# Tuning a minibinder for 7,8-dihydroneopterin aldolase

The target is 7,8-dihydroneopterin aldolase from Hyphomicrobiales.

Target sequence: MSDRIFLRGVQVHGRHGVFEEERRLGQRFIFDVDYWLDASVPARTDDVASSVSYADIHAAIVEIGAGEPVALLETLAENLAQTILGRFPAIEQVRIEVHKPSAPIVGIFSDVGVEIIRRRP

Starting binder sequence: MSVEEKVIEVLLEAMEEAKPIKSKNLDQLIEIMKEVGLFKDYEDFKSKSKEEIKKILEKFVKEHPNGQGVLYLLAVALRKIKEAQ

The predicted pose of the binder on its target:
Amino acid sequence: MSDRIFLRGVQVHGRHGVFEEERRLGQRFIFDVDYWLDASVPARTDDVASSVSYADIHAAIVEIGAGEPVALLETLAENLAQTILGRFPAIEQVRIEVHKPSAPIVGIFSDVGVEIIRRRP
Amino acid sequence: MSVEEKVIEVLLEAMEEAKPIKSKNLDQLIEIMKEVGLFKDYEDFKSKSKEEIKKILEKFVKEHPNGQGVLYLLAVALRKIKEAQ
């Protein structure tokens, strides 16, 4: 049994992409993250130390999202998922949705992105 | 200066350099511009001053969530035009 905590619409400036123009100037990326853990202990104790704070998850999003550039959204999402799972043993599963609304594709559109779901082995 | 403003300035400089040079690569650039509605055709683009082009690009980025990405495509195309020389 697992409870879900989530962040929606976390905007980060990043330099991810395949073009040198993207790497040099960057663009906005938007992250949605869900993470699953047992919230029963922190719910009883009212103690953030017995949970995984969404502030810590937000910090991980910013670190990865504004960090070392990668070419693919799949890679960006995977790196974030593995960072979260590696740092927070209490998390059983994470869902990462990465949005790249300024993707350099000919056309007019609102958004493009990737969603991944990762669990502890 | 915002990233959008920086991208626009880079494009304006490159587009002014490209306007007097007719080539197959320039034709491809104009085709992208037509596809996304920036200019009607080559004559429309050629008739615009730097200031007019700047306003068109600023409006495009403001109106479209993916506008900055289209400007990156134009910048890539312009870089390839220069590299072919």
């Amino acid at each position: 049994m697992s409870d879900r905590i989530f962040l929606r619409g976390v905007q980060v400036h990043g330099r991810h992409g395949v073009f040198e123009e993207e790497r040099r100037l960057g663009q906005r990326f938007i992250f949605d993250v869900d993470y699953w853990l047992d919230a029963s202990v922190p719910a009883r104790t009212d103690d953030v130390a017995s949970s995984v704070s969404y502030a810590d998850i937000h910090a991980a999003i910013v670190e990865i999202g504004a960090g070392e550039p990668v070419a693919l959204l799949e890679t960006l999402a995977e790196n974030l998922a593995q960072t979260i799972l590696g740092r927070f043993p209490a998390i059983e599963q994470v869902r990462i949705e990465v949005h790249k609304p300024s993707a350099p594709i000919v056309g007019i559109f609102s958004d493009v992105g990737v969603e991944i779901i990762r669990r502890r082995p | 200066m915002s990233v959008e403003e920086k991208v626009i300035e880079v494009l304006l400089e490159a587009m002014e350099e490209a306007k007097p040079i007719k080539s197959k690569n320039l034709d491809q650039l104009i085709e992208i511009m037509k596809e996304v509605g920036l200019f009607k055709d080559y004559e429309d683009f050629k008739s615009k001053s730097k200031e007019e082009i700047k306003k068109i690009l600023e409006k495009f980025v403001k109106e479209h969530p993916n506008g900055q990405g289209v400007l990156y495509l134009l910048a890539v195309a312009l870089r390839k035009i220069k590299e072919a020389q």

Every structure and every effect on binding here comes from a computer prediction, and none has been measured.

## 1. What does a tyrosine do at position 68?

With Q68Y, predicted affinity decreases. In the starting design, our first parent, Q68 sits on helix 5 and hydrogen bonds to the backbone of target G26. The mutant has no reliably modelled binding position, so we can only guess that a bulky ring is a poor substitute for a flexible amide. The parent stays.

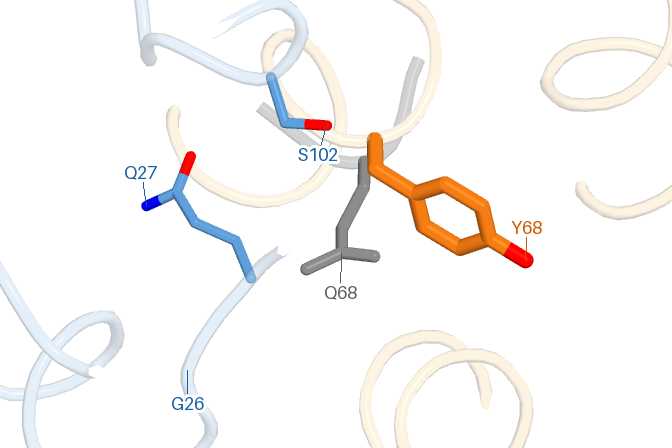
Q68Y beside target G26, Q27 and S102, with the old side chain in gray, the new one in orange and target residues in blue. Each close-up shows one of several predicted models, with close polar atoms joined by dashes; only those that persist from model to model count as bonds in the text.

## 2. What happens when G69 gains a side chain?

G69I decreases predicted affinity sharply. The parent's G69, also on helix 5, just grazes target S102, A103 and P104. With isoleucine there, the binder's placement becomes uncertain. The helix probably passes too close to this target loop to admit a branched side chain, and glycine is kept.

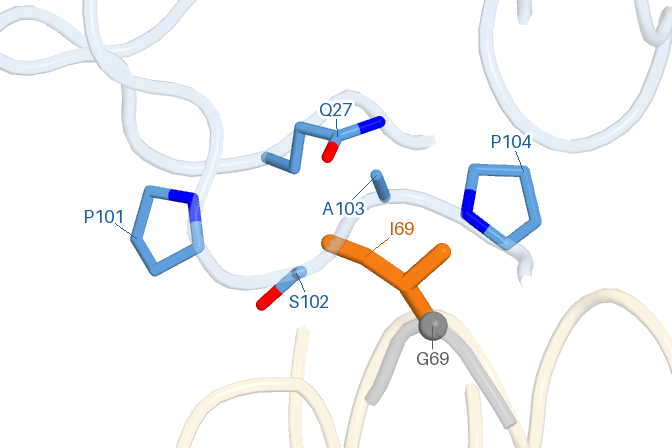
G69I laid onto the parent's pose, with target Q27, P101, S102, A103 and P104.

## 3. How does isoleucine fare at position 68?

Predicted affinity decreases with Q68I. Isoleucine's side chain cannot make glutamine's hydrogen bond to target G26, and no dependable arrangement of the complex emerges. Together with the tyrosine mutant, this suggests a preference for a slender polar residue. The parent is unchanged.

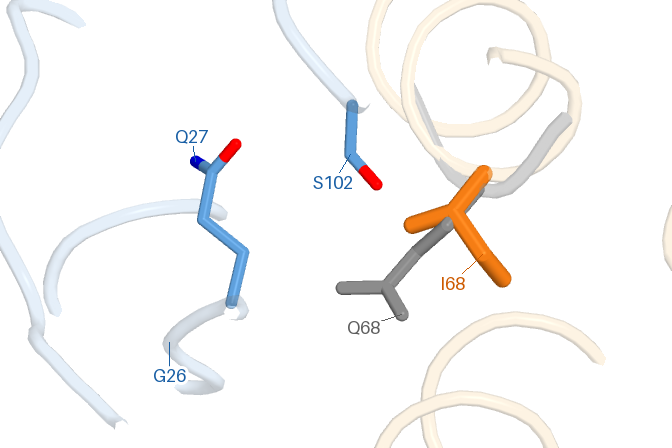
Q68I near target G26, Q27 and S102.

## 4. What if N66 becomes leucine?

N66L brings a large decrease in predicted affinity and is dropped. From the binder loop before helix 5, N66 hydrogen bonds to the backbone of target G107 and F109 and rests against I108 and F109. The mutant cannot be placed with confidence. Leucine is close to asparagine in size but has no amide, which points to those hydrogen bonds as an anchor.

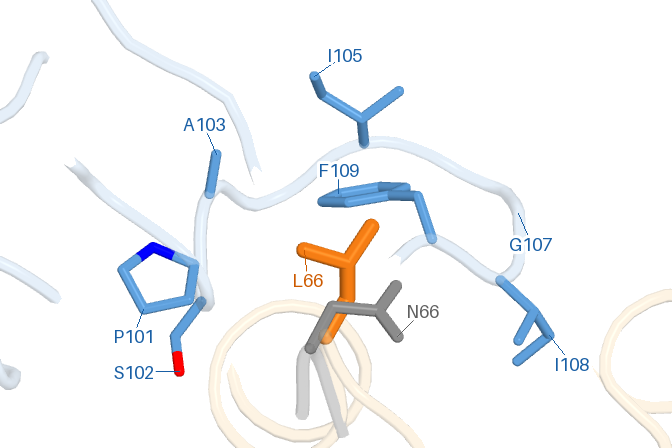
N66L overlaid on the parent's pose, with target residues including G107, I108 and F109.

## 5. What comes of removing the side chain at position 73?

L73G increases predicted affinity greatly. On helix 5, L73 lies against target P104, I105 and V106, whereas glycine only brushes them. Elsewhere, binder Q68 gains a hydrogen bond and packing with target S102, and binder K6 meets target L25. Binder V3 and E35 lose contact with target H13 and V106, respectively.

Leucine on a hydrophobic patch looks attractive, but here it may act as a wedge that keeps the helix from settling. This mutant becomes the parent.

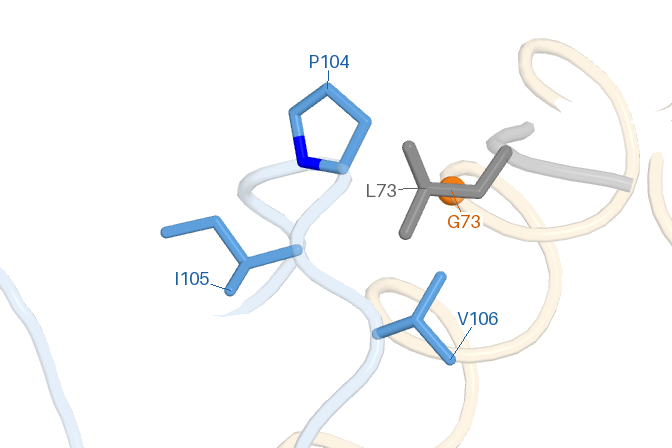
L73G facing target P104, I105 and V106.

## 6. How does valine compare with asparagine at position 66?

Predicted affinity decreases steeply with N66V. Like leucine, valine has no side-chain group to bond with the backbone of target G107 and F109, and the binding geometry is again uncertain. The need for a polar anchor seems to persist in the new parent, which keeps N66.

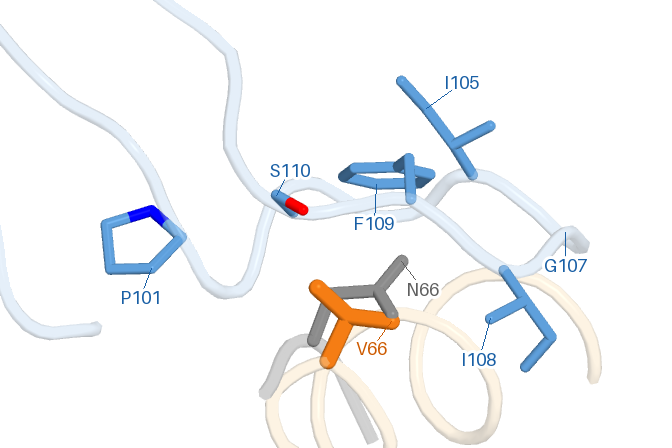
N66V with target P101, I105 and G107 through S110.

## 7. Does the charge at position 35 matter?

E35N leaves predicted affinity essentially unchanged. In this parent, E35 on helix 2 makes no lasting contact with the target, and neither does the neutral asparagine. That likely explains the indifference. The mutation is not carried forward.

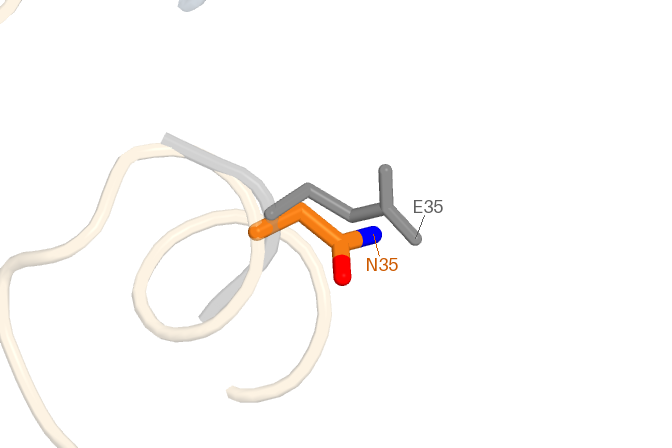
E35N, with no target residue near enough to draw.

## 8. What does methionine do at position 73?

G73M causes a large decrease in predicted affinity. Where glycine skims the surface, methionine presses on target F19, P104, I105 and V106. Other contacts rearrange: binder Q68 switches its hydrogen bond from target S102 to G26, binder V70 leaves target V106, and binder Y72 loses its bond to the backbone of target E21.

Binder V3 also returns to target H13, echoing the starting design. Even a flexible side chain of this size appears to force the less favorable seating, so G73 stays.

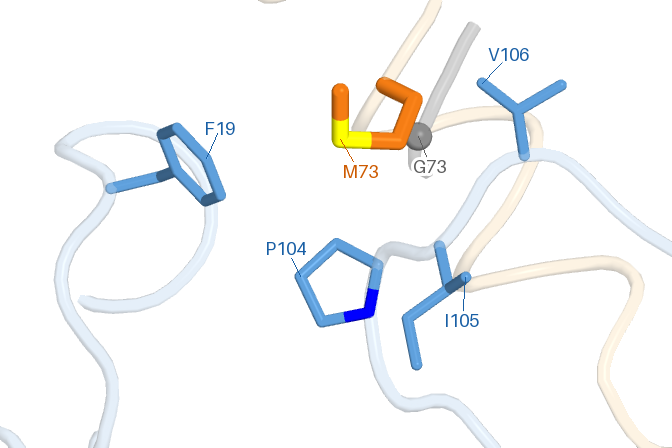
G73M with target F19, P104, I105 and V106.

## 9. What do Q68E and V76I do together?

For Q68E/V76I, both on helix 5, predicted affinity increases. E68 preserves glutamine's hydrogen bond and packing with target S102, and a carboxylate is a natural partner for serine. I76 keeps valine's contacts with target F19 and E21 and, being a carbon larger, also reaches P104. Binder V3 picks up target G26, while binder Y72 and K80 let go of target Q27 and F19, respectively.

A better polar match or fuller hydrophobic packing could be responsible, but neither mutation is tested alone. Both pass into the new parent.

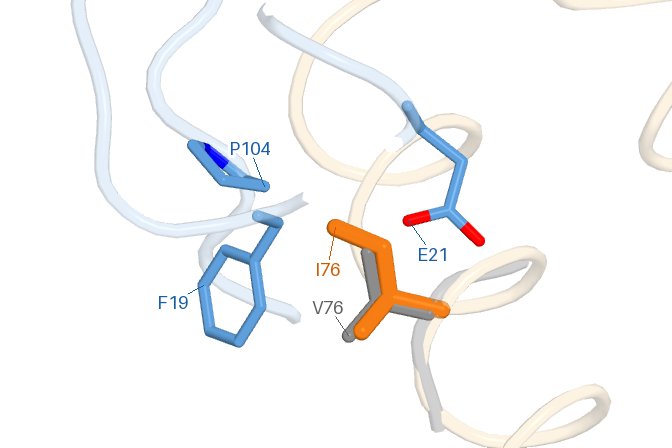
V76I, from the Q68E/V76I pair, with target F19, E21 and P104.

## 10. What if V3 becomes tryptophan?

V3W decreases predicted affinity. On helix 1, V3 contacts only target G26. Tryptophan spreads over target H13, L25, G26, Q27 and S102 and hydrogen bonds to the G26 backbone. Meanwhile, binder E68 loses its packing against target S102, so the ring may be crowding a more useful interaction. A larger footprint is no guarantee of improvement, and valine remains.

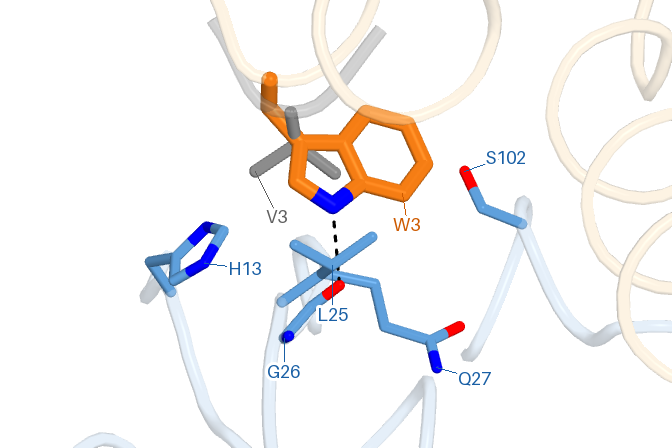
V3W among target H13, L25, G26, Q27 and S102.

## 11. How do charges at positions 3 and 74 play out?

With V3R/L74D, predicted affinity decreases dramatically. In the parent, V3 touches target G26, and L74 on helix 5 leans on target V106. The mutant's modelled complex is too uncertain to read contacts from. Aspartate may be costly in a hydrophobic spot, or arginine may be too bulky, but their effects cannot be separated. Neither is kept.

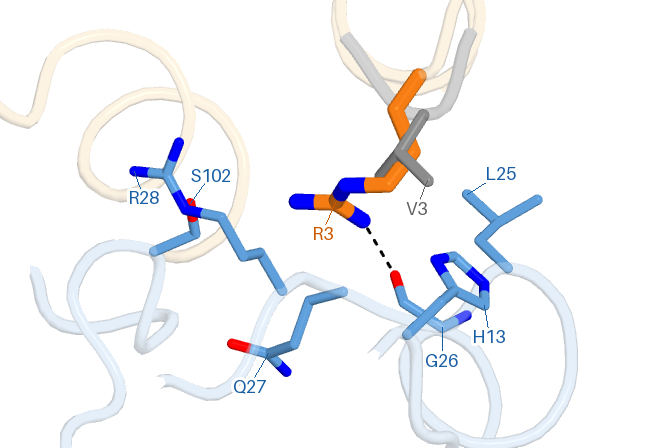
V3R, from the V3R/L74D pair, with target H13, L25 through R28 and S102.

## 12. What does glutamate do at position 32?

Predicted affinity increases with I32E. The parent's I32, on helix 2, sits against target V106, which glutamate hardly reaches. Binder V36 gains contact with target G107, and binder N66 stops packing against target I108. Helix 2 may be settling a little differently, though these contacts do not really explain the gain. The mutant takes over as parent.

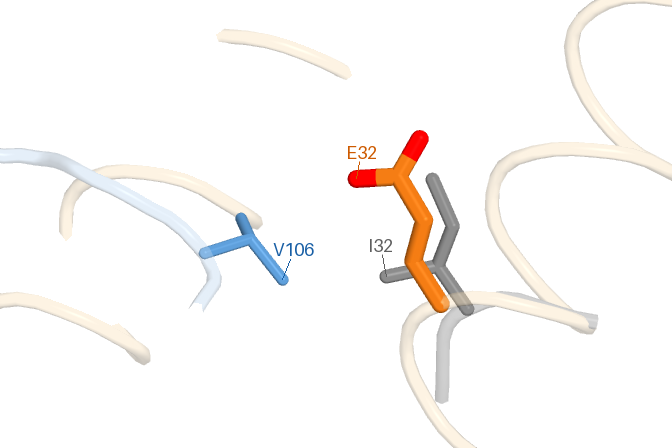
I32E next to target V106.

## 13. How does isoleucine compare with glutamate at position 68?

E68I decreases predicted affinity. Isoleucine still touches target S102 but cannot supply glutamate's hydrogen bond. With no other contact changing, this is the clearest hint that the polar interaction itself matters. E68 is retained.

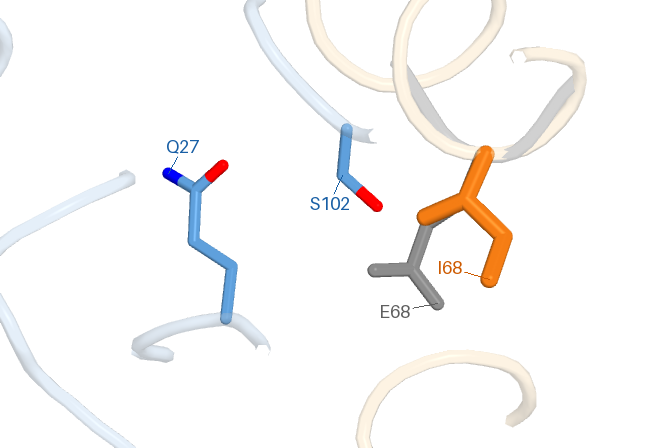
E68I beside target Q27 and S102.

## 14. What happens with aspartate at position 76?

I76D produces a steep decrease in predicted affinity. Isoleucine nestles among target F19, E21 and P104. Aspartate keeps only the F19 packing and puts a negative charge close to target E21. Binder Y72 also loses its bond to that residue's backbone, and binder R79 no longer lies against target E20 and E21. Repulsion and lost hydrophobic contact probably both contribute, and I76 stays.

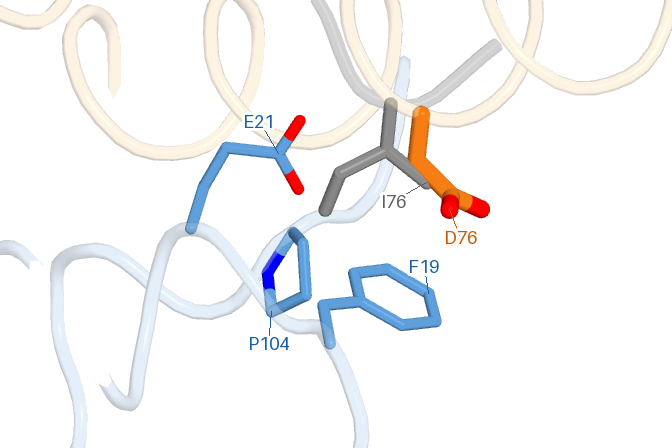
I76D with target F19, E21 and P104.

## 15. What about histidine at position 66?

With N66H, predicted affinity decreases. Histidine gives up asparagine's bonds to the backbone of target G107 and F109 and bonds instead to the backbone of P101, A103 and I105, while contacting S102, A103 and F109. Staying polar may explain why the penalty is milder than for leucine or valine, but the choice of partners seems to matter too. The parent keeps N66.

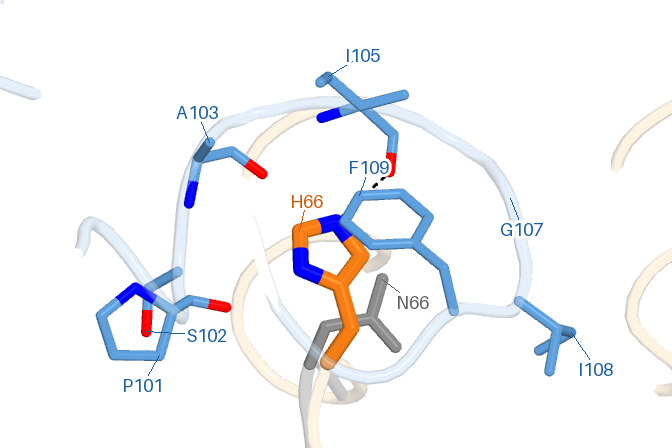
N66H with target P101, S102, A103, I105 and G107 through F109.

## 16. What if P65 becomes serine?

Predicted affinity decreases for P65S. In the binder's loop, proline rests against target S110, and serine trades that contact for a hydrogen bond to the S110 backbone. Proline's rigidity may help hold the neighboring binder N66 in place, a role the new bond would not replace. Proline stays.

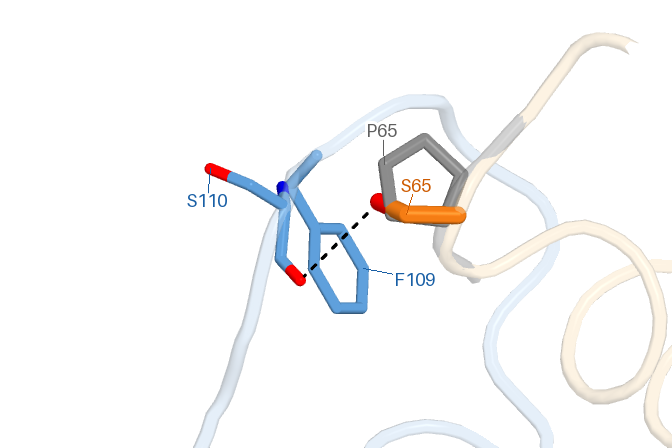
P65S near target F109 and S110.

## The resulting design

The best design is the mutant from step 12. It carries I32E/Q68E/L73G/V76I, and its predicted affinity is far higher than the starting design's, with a confidently modelled interface.

Final binder sequence: MSVEEKVIEVLLEAMEEAKPIKSKNLDQLIEEMKEVGLFKDYEDFKSKSKEEIKKILEKFVKEHPNGEGVLYGLAIALRKIKEAQ

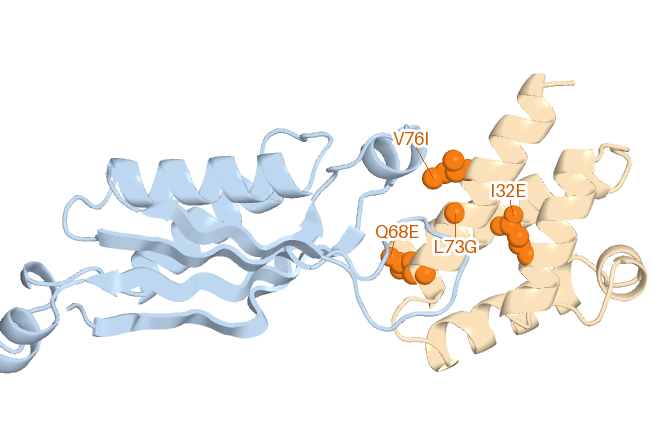
The whole final complex, with the target in pale blue, the binder in pale orange and side chains that differ from the start as orange spheres.

## What this target wants from a binder

The predictions favor a helix that fits closely against the target loop from S102 to V106. That means glycine at binder positions 69 and 73, where every larger residue tried fares much worse. Binder position 68 does best with a flexible polar side chain, glutamate or glutamine, that can hydrogen bond to target S102.

In the binder's preceding loop, they favor P65 followed by N66, whose amide engages the backbone of target G107 and F109. Nearby, binder V36, F60, H64, V70 and L74 cover the target's nonpolar stretch from V106 to I108, though none is tested alone. Glutamate is preferred to isoleucine at binder position 32, for unclear reasons.

Toward the target's acidic helix, the models favor a hydrophobic residue such as isoleucine at binder position 76, between target F19 and P104. Binder Y72 bonds to the backbone of target E21 and G26, and binder R79 forms salt bridges with target E20 and E21. Both look important, although neither is mutated.

The predictions argue against bulk at binder positions 3, 69 and 73, nonpolar residues at 66 and 68, and a negative charge at 76. On this target, making room for the helix appears to count for more than adding contacts.